# Side-chain substitutions in a nanobody directed at a bacterial cell wall hydrolase

The target is a bacterial cell wall hydrolase, possibly a single domain of it: MPWSGTAEAERYSGEPTPIISPSPLLTLAPEPEEQEYIPDAAEVEALAKMLYGEARGIASDMEKAACVWCVLNRVDDPRFPDTVLEVLEAPYQFAGYSADYPVLPELATLAADVLIRYHAERDGRTNVGRVLPVEYLYFTGDGRNNHFTIGWKDAETWDWCLQNPYND

The starting nanobody, numbered sequentially along its chain, is: ELQLVESGGGLVQAGGSLTVSCAASGFTLYNSVVGWSRQAPGKERELVAAIIFGVLDWYADTVKGRFTISRDNAKNTLYLQMNSLKPEDTAMYYCAKFDFPRLSEPDYWGQGTQVTVSG

The predicted pose of the binder on its target:
Amino acid sequence: MPWSGTAEAERYSGEPTPIISPSPLLTLAPEPEEQEYIPDAAEVEALAKMLYGEARGIASDMEKAACVWCVLNRVDDPRFPDTVLEVLEAPYQFAGYSADYPVLPELATLAADVLIRYHAERDGRTNVGRVLPVEYLYFTGDGRNNHFTIGWKDAETWDWCLQNPYND
Amino acid sequence: ELQLVESGGGLVQAGGSLTVSCAASGFTLYNSVVGWSRQAPGKERELVAAIIFGVLDWYADTVKGRFTISRDNAKNTLYLQMNSLKPEDTAMYYCAKFDFPRLSEPDYWGQGTQVTVSG
Repeated sequence: MPWSGTAEAERYSGEPTPIISPSPLLTLAPEPEEQEYIPDAAEVEALAKMLYGEARGIASDMEKAACVWCVLNRVDDPRFPDTVLEVLEAPYQFAGYSADYPVLPELATLAADVLIRYHAERDGRTNVGRVLPVEYLYFTGDGRNNHFTIGWKDAETWDWCLQNPYND
Repeated sequence: ELQLVESGGGLVQAGGSLTVSCAASGFTLYNSVVGWSRQAPGKERELVAAIIFGVLDWYADTVKGRFTISRDNAKNTLYLQMNSLKPEDTAMYYCAKFDFPRLSEPDYWGQGTQVTVSG
């Protein structure tokens, strides 16, 4: 029955199949905030302090974000501790990290942004704006930029070929 | 359409207090980086206070201990409570939303509300 053409239209428009859910579902309604990930304050503060020590002079938001992704890549790697704070505080991981560093608003904002993207990726979403592949676990500075490697002191560094989600 | 509408400014004697408000629409304060900036005559705008994704409150050193930023998620309204006001606090106060990650260039401002502290 061509009458089912409605179904095709729904697919094309990306709309509401059906949601005719009676809105009702307003069940849901309640508050959008209850359904979205909120960054953990302790993680945001710690990552902002890491950025202060490791990247505060770098102009590129993509490069700063990569430092945060590097920490999160370690959190997901079984050879490293599995929380942000433990990764940052481990004695041989981030020599420049200090709990006494200030939390600057722009660095905290960037740390929280990356955490939101990371959480979305763990929830199965794709194309979250990751700027450093999962296997990159180390970085070192050269006085101007940070260079990311898969292993400690590897010669080959990340070449920035992923799409930049920021307005650098 | 995103809108930020400030209110509550006025004339206050030095040492006094004032609370300014910002009604937001078109986005949720809860999931944003929002704050207050001010611009005194002849000076550049400066960020005074911010709430970063609802998890961190940040204050400029010049107002720390005297100003308190807060929000009411049910009303989608941002507040700045200003205590122990000084003539130097005289400025147009703007509610601001930042399109992260660019905090140095906020993308939306309200019309501002004037706070004048007489000495």

Every structure and every effect on binding described here comes from computation rather than experiment.

## 1. p.Asn31Tyr

The first mutation replaces Asn31 in the nanobody's CDR1, which hydrogen-bonds to target Glu36. Relative to the starting design, p.Asn31Tyr makes the predicted interaction neither stronger nor weaker, so the starting design remains the incumbent. The nanobody shifts, and the tyrosine lies against target Ile116. This nonpolar contact may compensate for the lost hydrogen bond.

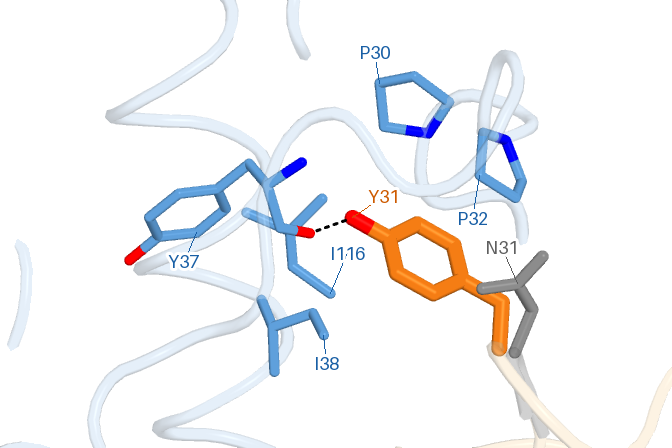
The site of p.Asn31Tyr, with the earlier binder superposed on the new pose, shows the old side chain in gray, the new one in orange and target residues including Tyr37, Ile38 and Ile116 in blue. Throughout, dashed lines are the polar contacts of just the one model drawn; the text goes by what most predictions agree on, which may be fewer bonds.

## 2. p.Phe53Val

Phe53 in CDR2 rests on target Thr109, Ala112 and Ile116, along one face of a helix. With p.Phe53Val applied, binding is expected to be maintained, and the incumbent stays. The valine only grazes target Ala112, but in the adjusted pose nanobody Pro101 reaches target Asp113, which perhaps offsets the loss of the ring.

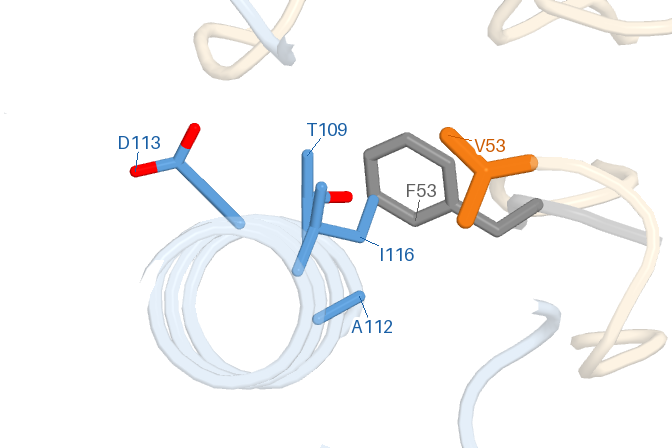
The mutation p.Phe53Val is shown beside target Thr109, Ala112, Asp113 and Ile116.

## 3. p.Phe100Val

Phe100 in CDR3 contacts target Thr109 and Asp113. When it is reduced to valine by p.Phe100Val, predicted binding improves, and this variant becomes the incumbent.

Valine keeps both contacts while the nanobody settles differently: its Phe53 now meets target Asp113, its Val55 meets target Val44, and its Ser104 forms a backbone hydrogen bond to target Glu106. The smaller side chain probably allows the surrounding loops a better fit against the helices.

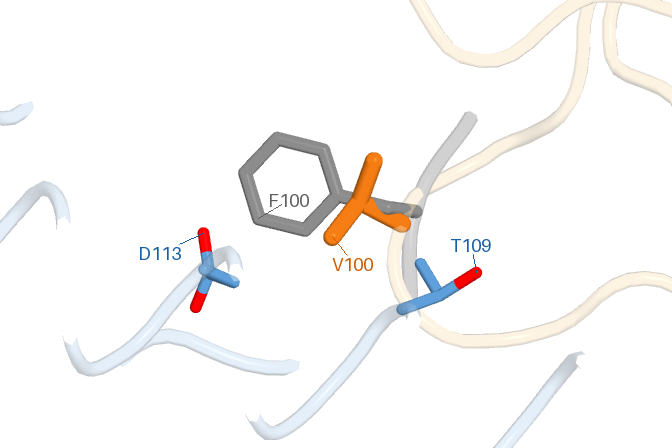
Target Thr109 and Asp113 accompany p.Phe100Val, with the earlier binder superposed on the new pose.

## 4. p.Arg102Tyr

Arg102 in CDR3 forms salt bridges with target Asp61 and Asp168. Relative to the incumbent, p.Arg102Tyr makes the modelled interaction weaker, and it is not retained.

The tyrosine leans on target Asn167 and hydrogen-bonds to its backbone, but a neutral ring cannot replace the ion pairs. As the pose moves, nanobody Phe53 leaves target Asp113, and nanobody Asp99 and Leu103 lose their hydrogen bonds to target Asn167 and Glu106, respectively. Both the missing charge and these secondary losses are likely to contribute.

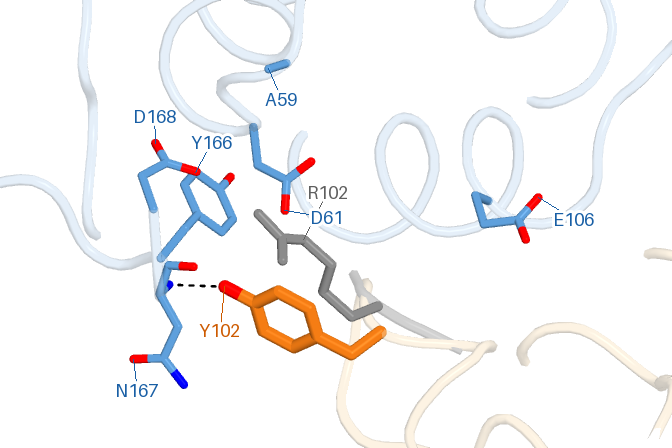
The mutation p.Arg102Tyr appears among target residues including Asp61, Glu106, Asn167 and Asp168.

## 5. p.Trp58His

Trp58 in CDR2 lies against target Pro105. With p.Trp58His applied, binding is predicted to be enhanced, and the mutation joins p.Phe100Val in the new incumbent. Histidine touches the same proline in a shifted pose. Aromatic rings pack well against proline, and a single ring may be easier to accommodate here than the bulky indole, although the contacts alone do not explain the gain.

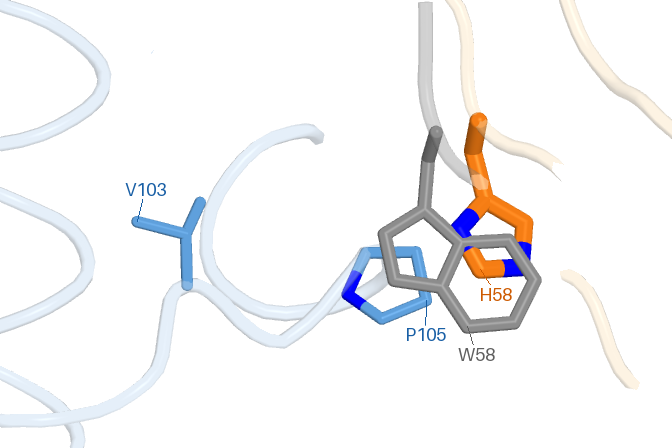
The mutation p.Trp58His is drawn with target Val103 and Pro105.

## 6. p.Phe53Tyr

Nanobody Phe53 now sits on target Ala112, Asp113 and Ile116. When p.Phe53Tyr adds a hydroxyl to its ring, computed binding holds, and the incumbent is unchanged. Tyrosine preserves these contacts and hydrogen-bonds to target Asp113, while nanobody Asp99 gains packing against target Asn167. The new bond may only repay the cost of removing water from its polar partners.

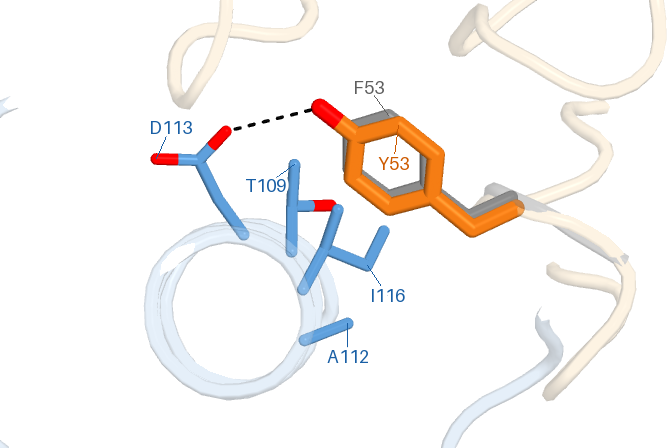
Target Thr109, Ala112, Asp113 and Ile116 are shown around p.Phe53Tyr.

## 7. p.Arg102Lys

In the incumbent, Arg102 pairs with target Asp61 and donates a hydrogen bond to the backbone of target Ala59. By comparison, p.Arg102Lys leaves the predicted interaction neither stronger nor weaker, so arginine stays. Lysine keeps the salt bridge and finds a different backbone partner in target Asn167. This suggests that the positive charge matters more than the group carrying it.

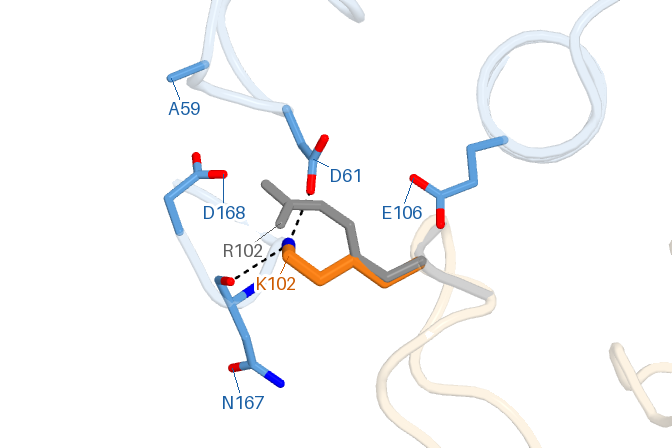
The mutation p.Arg102Lys is shown with target residues including Ala59, Asp61 and Asn167.

## 8. p.Tyr30Asn

Tyr30 in CDR1 rests against Glu36, in a loop of the target. With p.Tyr30Asn applied, modelled binding is maintained, and the incumbent stands. The pose changes, and the shorter asparagine finds no consistent partner on the target. The tyrosine's contact therefore seems to contribute little.

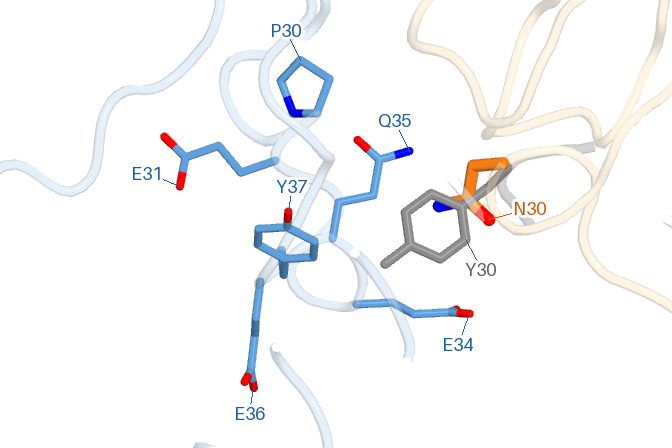
Target residues including Gln35, Glu36 and Tyr37 appear with p.Tyr30Asn.

## 9. p.Asn31Phe

Asn31 of the incumbent has no persistent contact with the target. For p.Asn31Phe, the predicted consequence is that binding worsens greatly, and the variant is discarded. Phenylalanine makes no stable contact either, so the contacts leave the loss unexplained. The similar tyrosine is tolerated in variant 1, but on a different background, so the difference cannot be assigned to its hydroxyl alone.

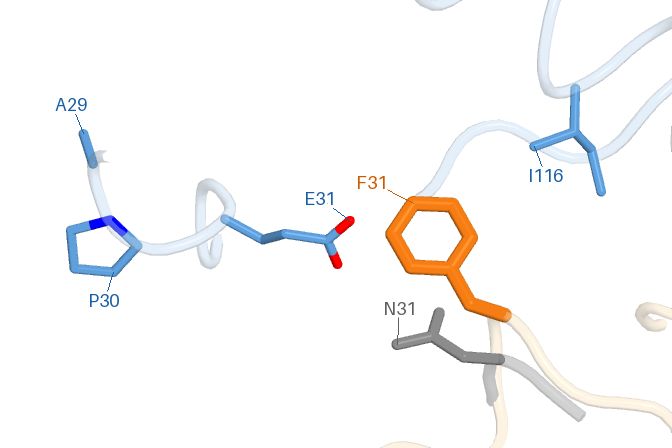
The mutation p.Asn31Phe is drawn with target Ala29, Pro30, Glu31 and Ile116.

## 10. p.Leu103Gln

Leu103 in CDR3 nestles against target Pro105 and Glu106 and makes a backbone hydrogen bond to the latter. Relative to the incumbent, p.Leu103Gln makes the computed interaction far weaker, and leucine is kept. The variant cannot be placed reliably on the target, so its contacts are unknown. A plausible inference is that leucine anchors CDR3 through nonpolar packing that a polar amide reproduces poorly.

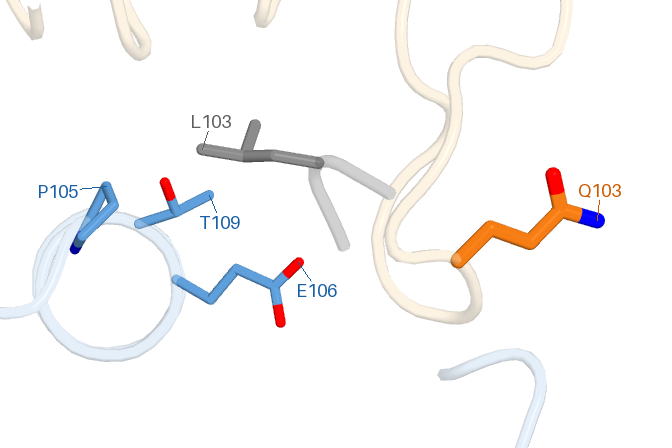
The p.Leu103Gln variant is superposed on the earlier design's pose, beside target Pro105, Glu106 and Thr109.

## 11. p.Tyr30Ile

Nanobody Tyr30, which contacts target Glu36, is next exchanged for a branched aliphatic residue. With p.Tyr30Ile applied, binding is expected to stay much the same, and the mutation is not carried forward. Isoleucine touches the same glutamate from a shifted pose, so this contact apparently needs neither a ring nor a hydroxyl.

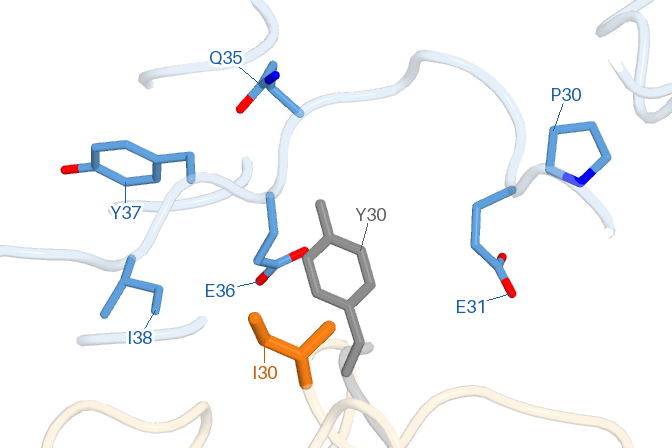
The mutation p.Tyr30Ile appears with target residues including Glu36, Tyr37 and Ile38.

## 12. p.Phe53Leu

The ring of nanobody Phe53 spans target Ala112, Asp113 and Ile116. Under p.Phe53Leu, predicted binding worsens, and the incumbent keeps phenylalanine.

Leucine reaches the same residues in an altered pose, so no lost partner accounts for the result. A flat ring may fit this helix face better, consistent with the tolerance of tyrosine. Valine is neutral in the starting design, however, so any such preference may depend on the mutations adopted since.

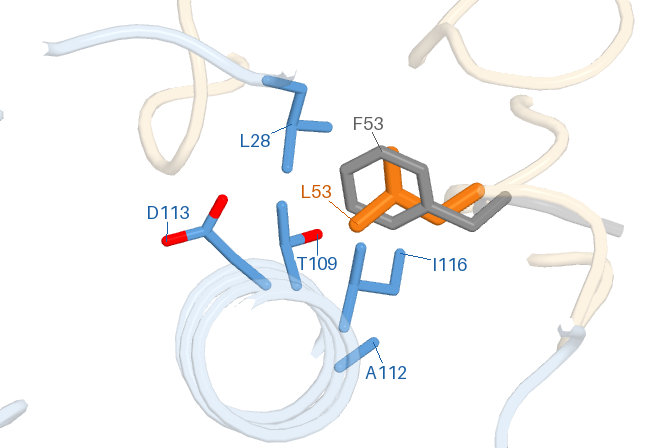
Target Leu28, Thr109, Ala112, Asp113 and Ile116 are drawn with p.Phe53Leu, the earlier binder being superposed on the new pose.

## 13. p.His58Tyr

His58 of the nanobody lies on target Pro105. Against the incumbent, p.His58Tyr makes the modelled interaction neither stronger nor weaker, and histidine remains. Tyrosine retains the proline contact as the pose adjusts. Together with variant 5, this suggests that a single aromatic ring suits the site, with no particular need for imidazole chemistry.

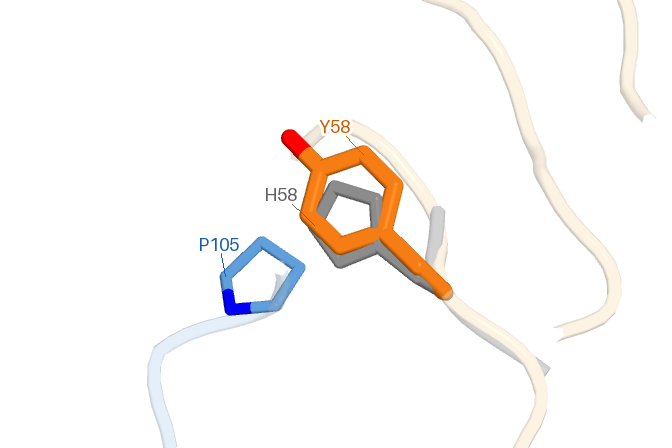
The mutation p.His58Tyr is shown at target Pro105, with the earlier binder superposed on the new pose.

## 14. p.Arg102Ala

Nanobody Arg102 engages target Asp61 and the backbone of target Ala59. With p.Arg102Ala applied, binding is predicted to be reduced, and the variant is set aside. Alanine makes neither interaction and only brushes target Glu106 in the resulting pose. Since lysine is tolerated while both neutral replacements fare worse, loss of the positive charge is the likeliest cause.

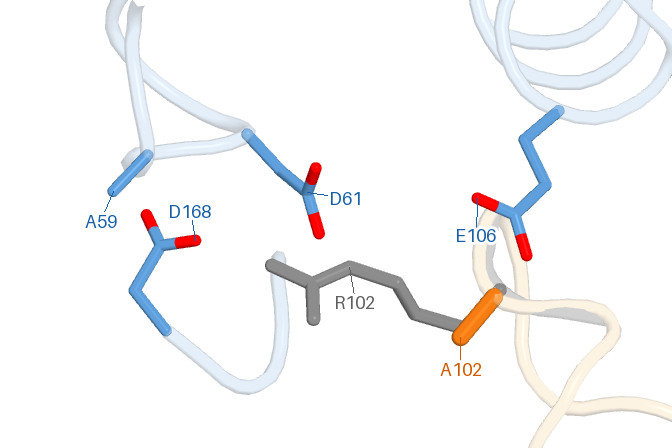
Target Ala59, Asp61, Glu106 and Asp168 are shown around p.Arg102Ala.

## 15. p.Leu56Ile

Leu56 in CDR2 lies against target Glu45. When p.Leu56Ile substitutes its isomer, computed binding worsens, so leucine stays. The nanobody moves, and isoleucine contacts target Val44 instead. Because size and hydrophobicity scarcely change, shape is probably responsible: branching nearer the backbone may prevent the side chain from lying along the glutamate.

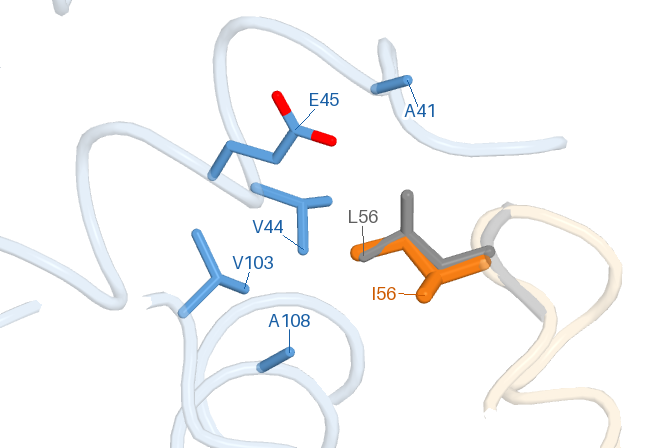
The mutation p.Leu56Ile is drawn with target residues including Ala41, Val44 and Glu45.

## 16. p.Tyr30Leu

Here leucine replaces nanobody Tyr30, the neighbour of target Glu36. Relative to the incumbent, p.Tyr30Leu leaves the predicted interaction about as strong, and it is not adopted. In a shifted pose, leucine touches target Ile38 as well as Glu36. As neither adding nor removing contact here changes the outcome, the position appears peripheral.

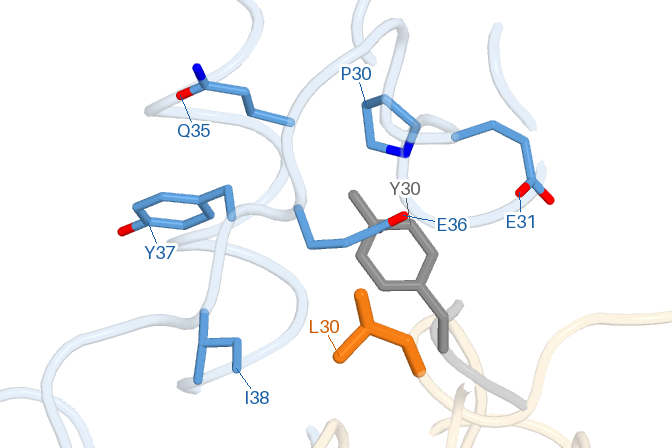
Target residues including Glu36, Tyr37 and Ile38 accompany p.Tyr30Leu.

## The resulting design and the target's preferences

The best design overall carries p.Trp58His and p.Phe100Val: ELQLVESGGGLVQAGGSLTVSCAASGFTLYNSVVGWSRQAPGKERELVAAIIFGVLDHYADTVKGRFTISRDNAKNTLYLQMNSLKPEDTAMYYCAKFDVPRLSEPDYWGQGTQVTVSG

It is predicted to bind far better than the starting nanobody, and its interface is modelled with confidence.

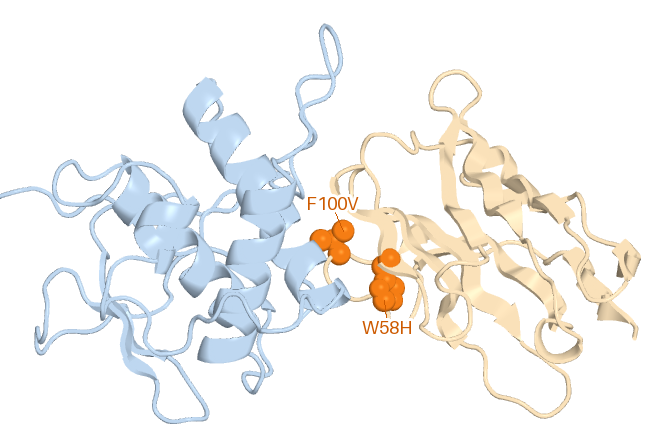
The final complex shows the target in pale blue and the nanobody in pale orange, with the side chains introduced by p.Trp58His and p.Phe100Val as orange spheres.

CDR2 and CDR3 carry most of the interface. Nanobody Ile52, Phe53, His58, Val100, Pro101 and Leu103 cover the target's helical stretch from Pro105 to Ile116, while nanobody Val55 and Leu56 meet the target between Pro39 and Glu45. Polar links join nanobody Arg102, Asp99 and framework Arg71 to target Asp61, Asn167 and Glu36, respectively. Nanobody positions 52, 55, 71, 99 and 101 are not varied, so their importance is inferred from contacts alone.

In the nanobody, the predictions favor a positive charge at 102, leucine at 56 and 103, compact valine over phenylalanine at 100, and histidine or tyrosine over tryptophan at 58. On the final background they favor phenylalanine or tyrosine at 53, whereas position 30 accepts polar and nonpolar residues alike. They argue against a neutral residue at 102, isoleucine at 56 and leucine at 53, and most strongly against glutamine at 103 and phenylalanine at 31.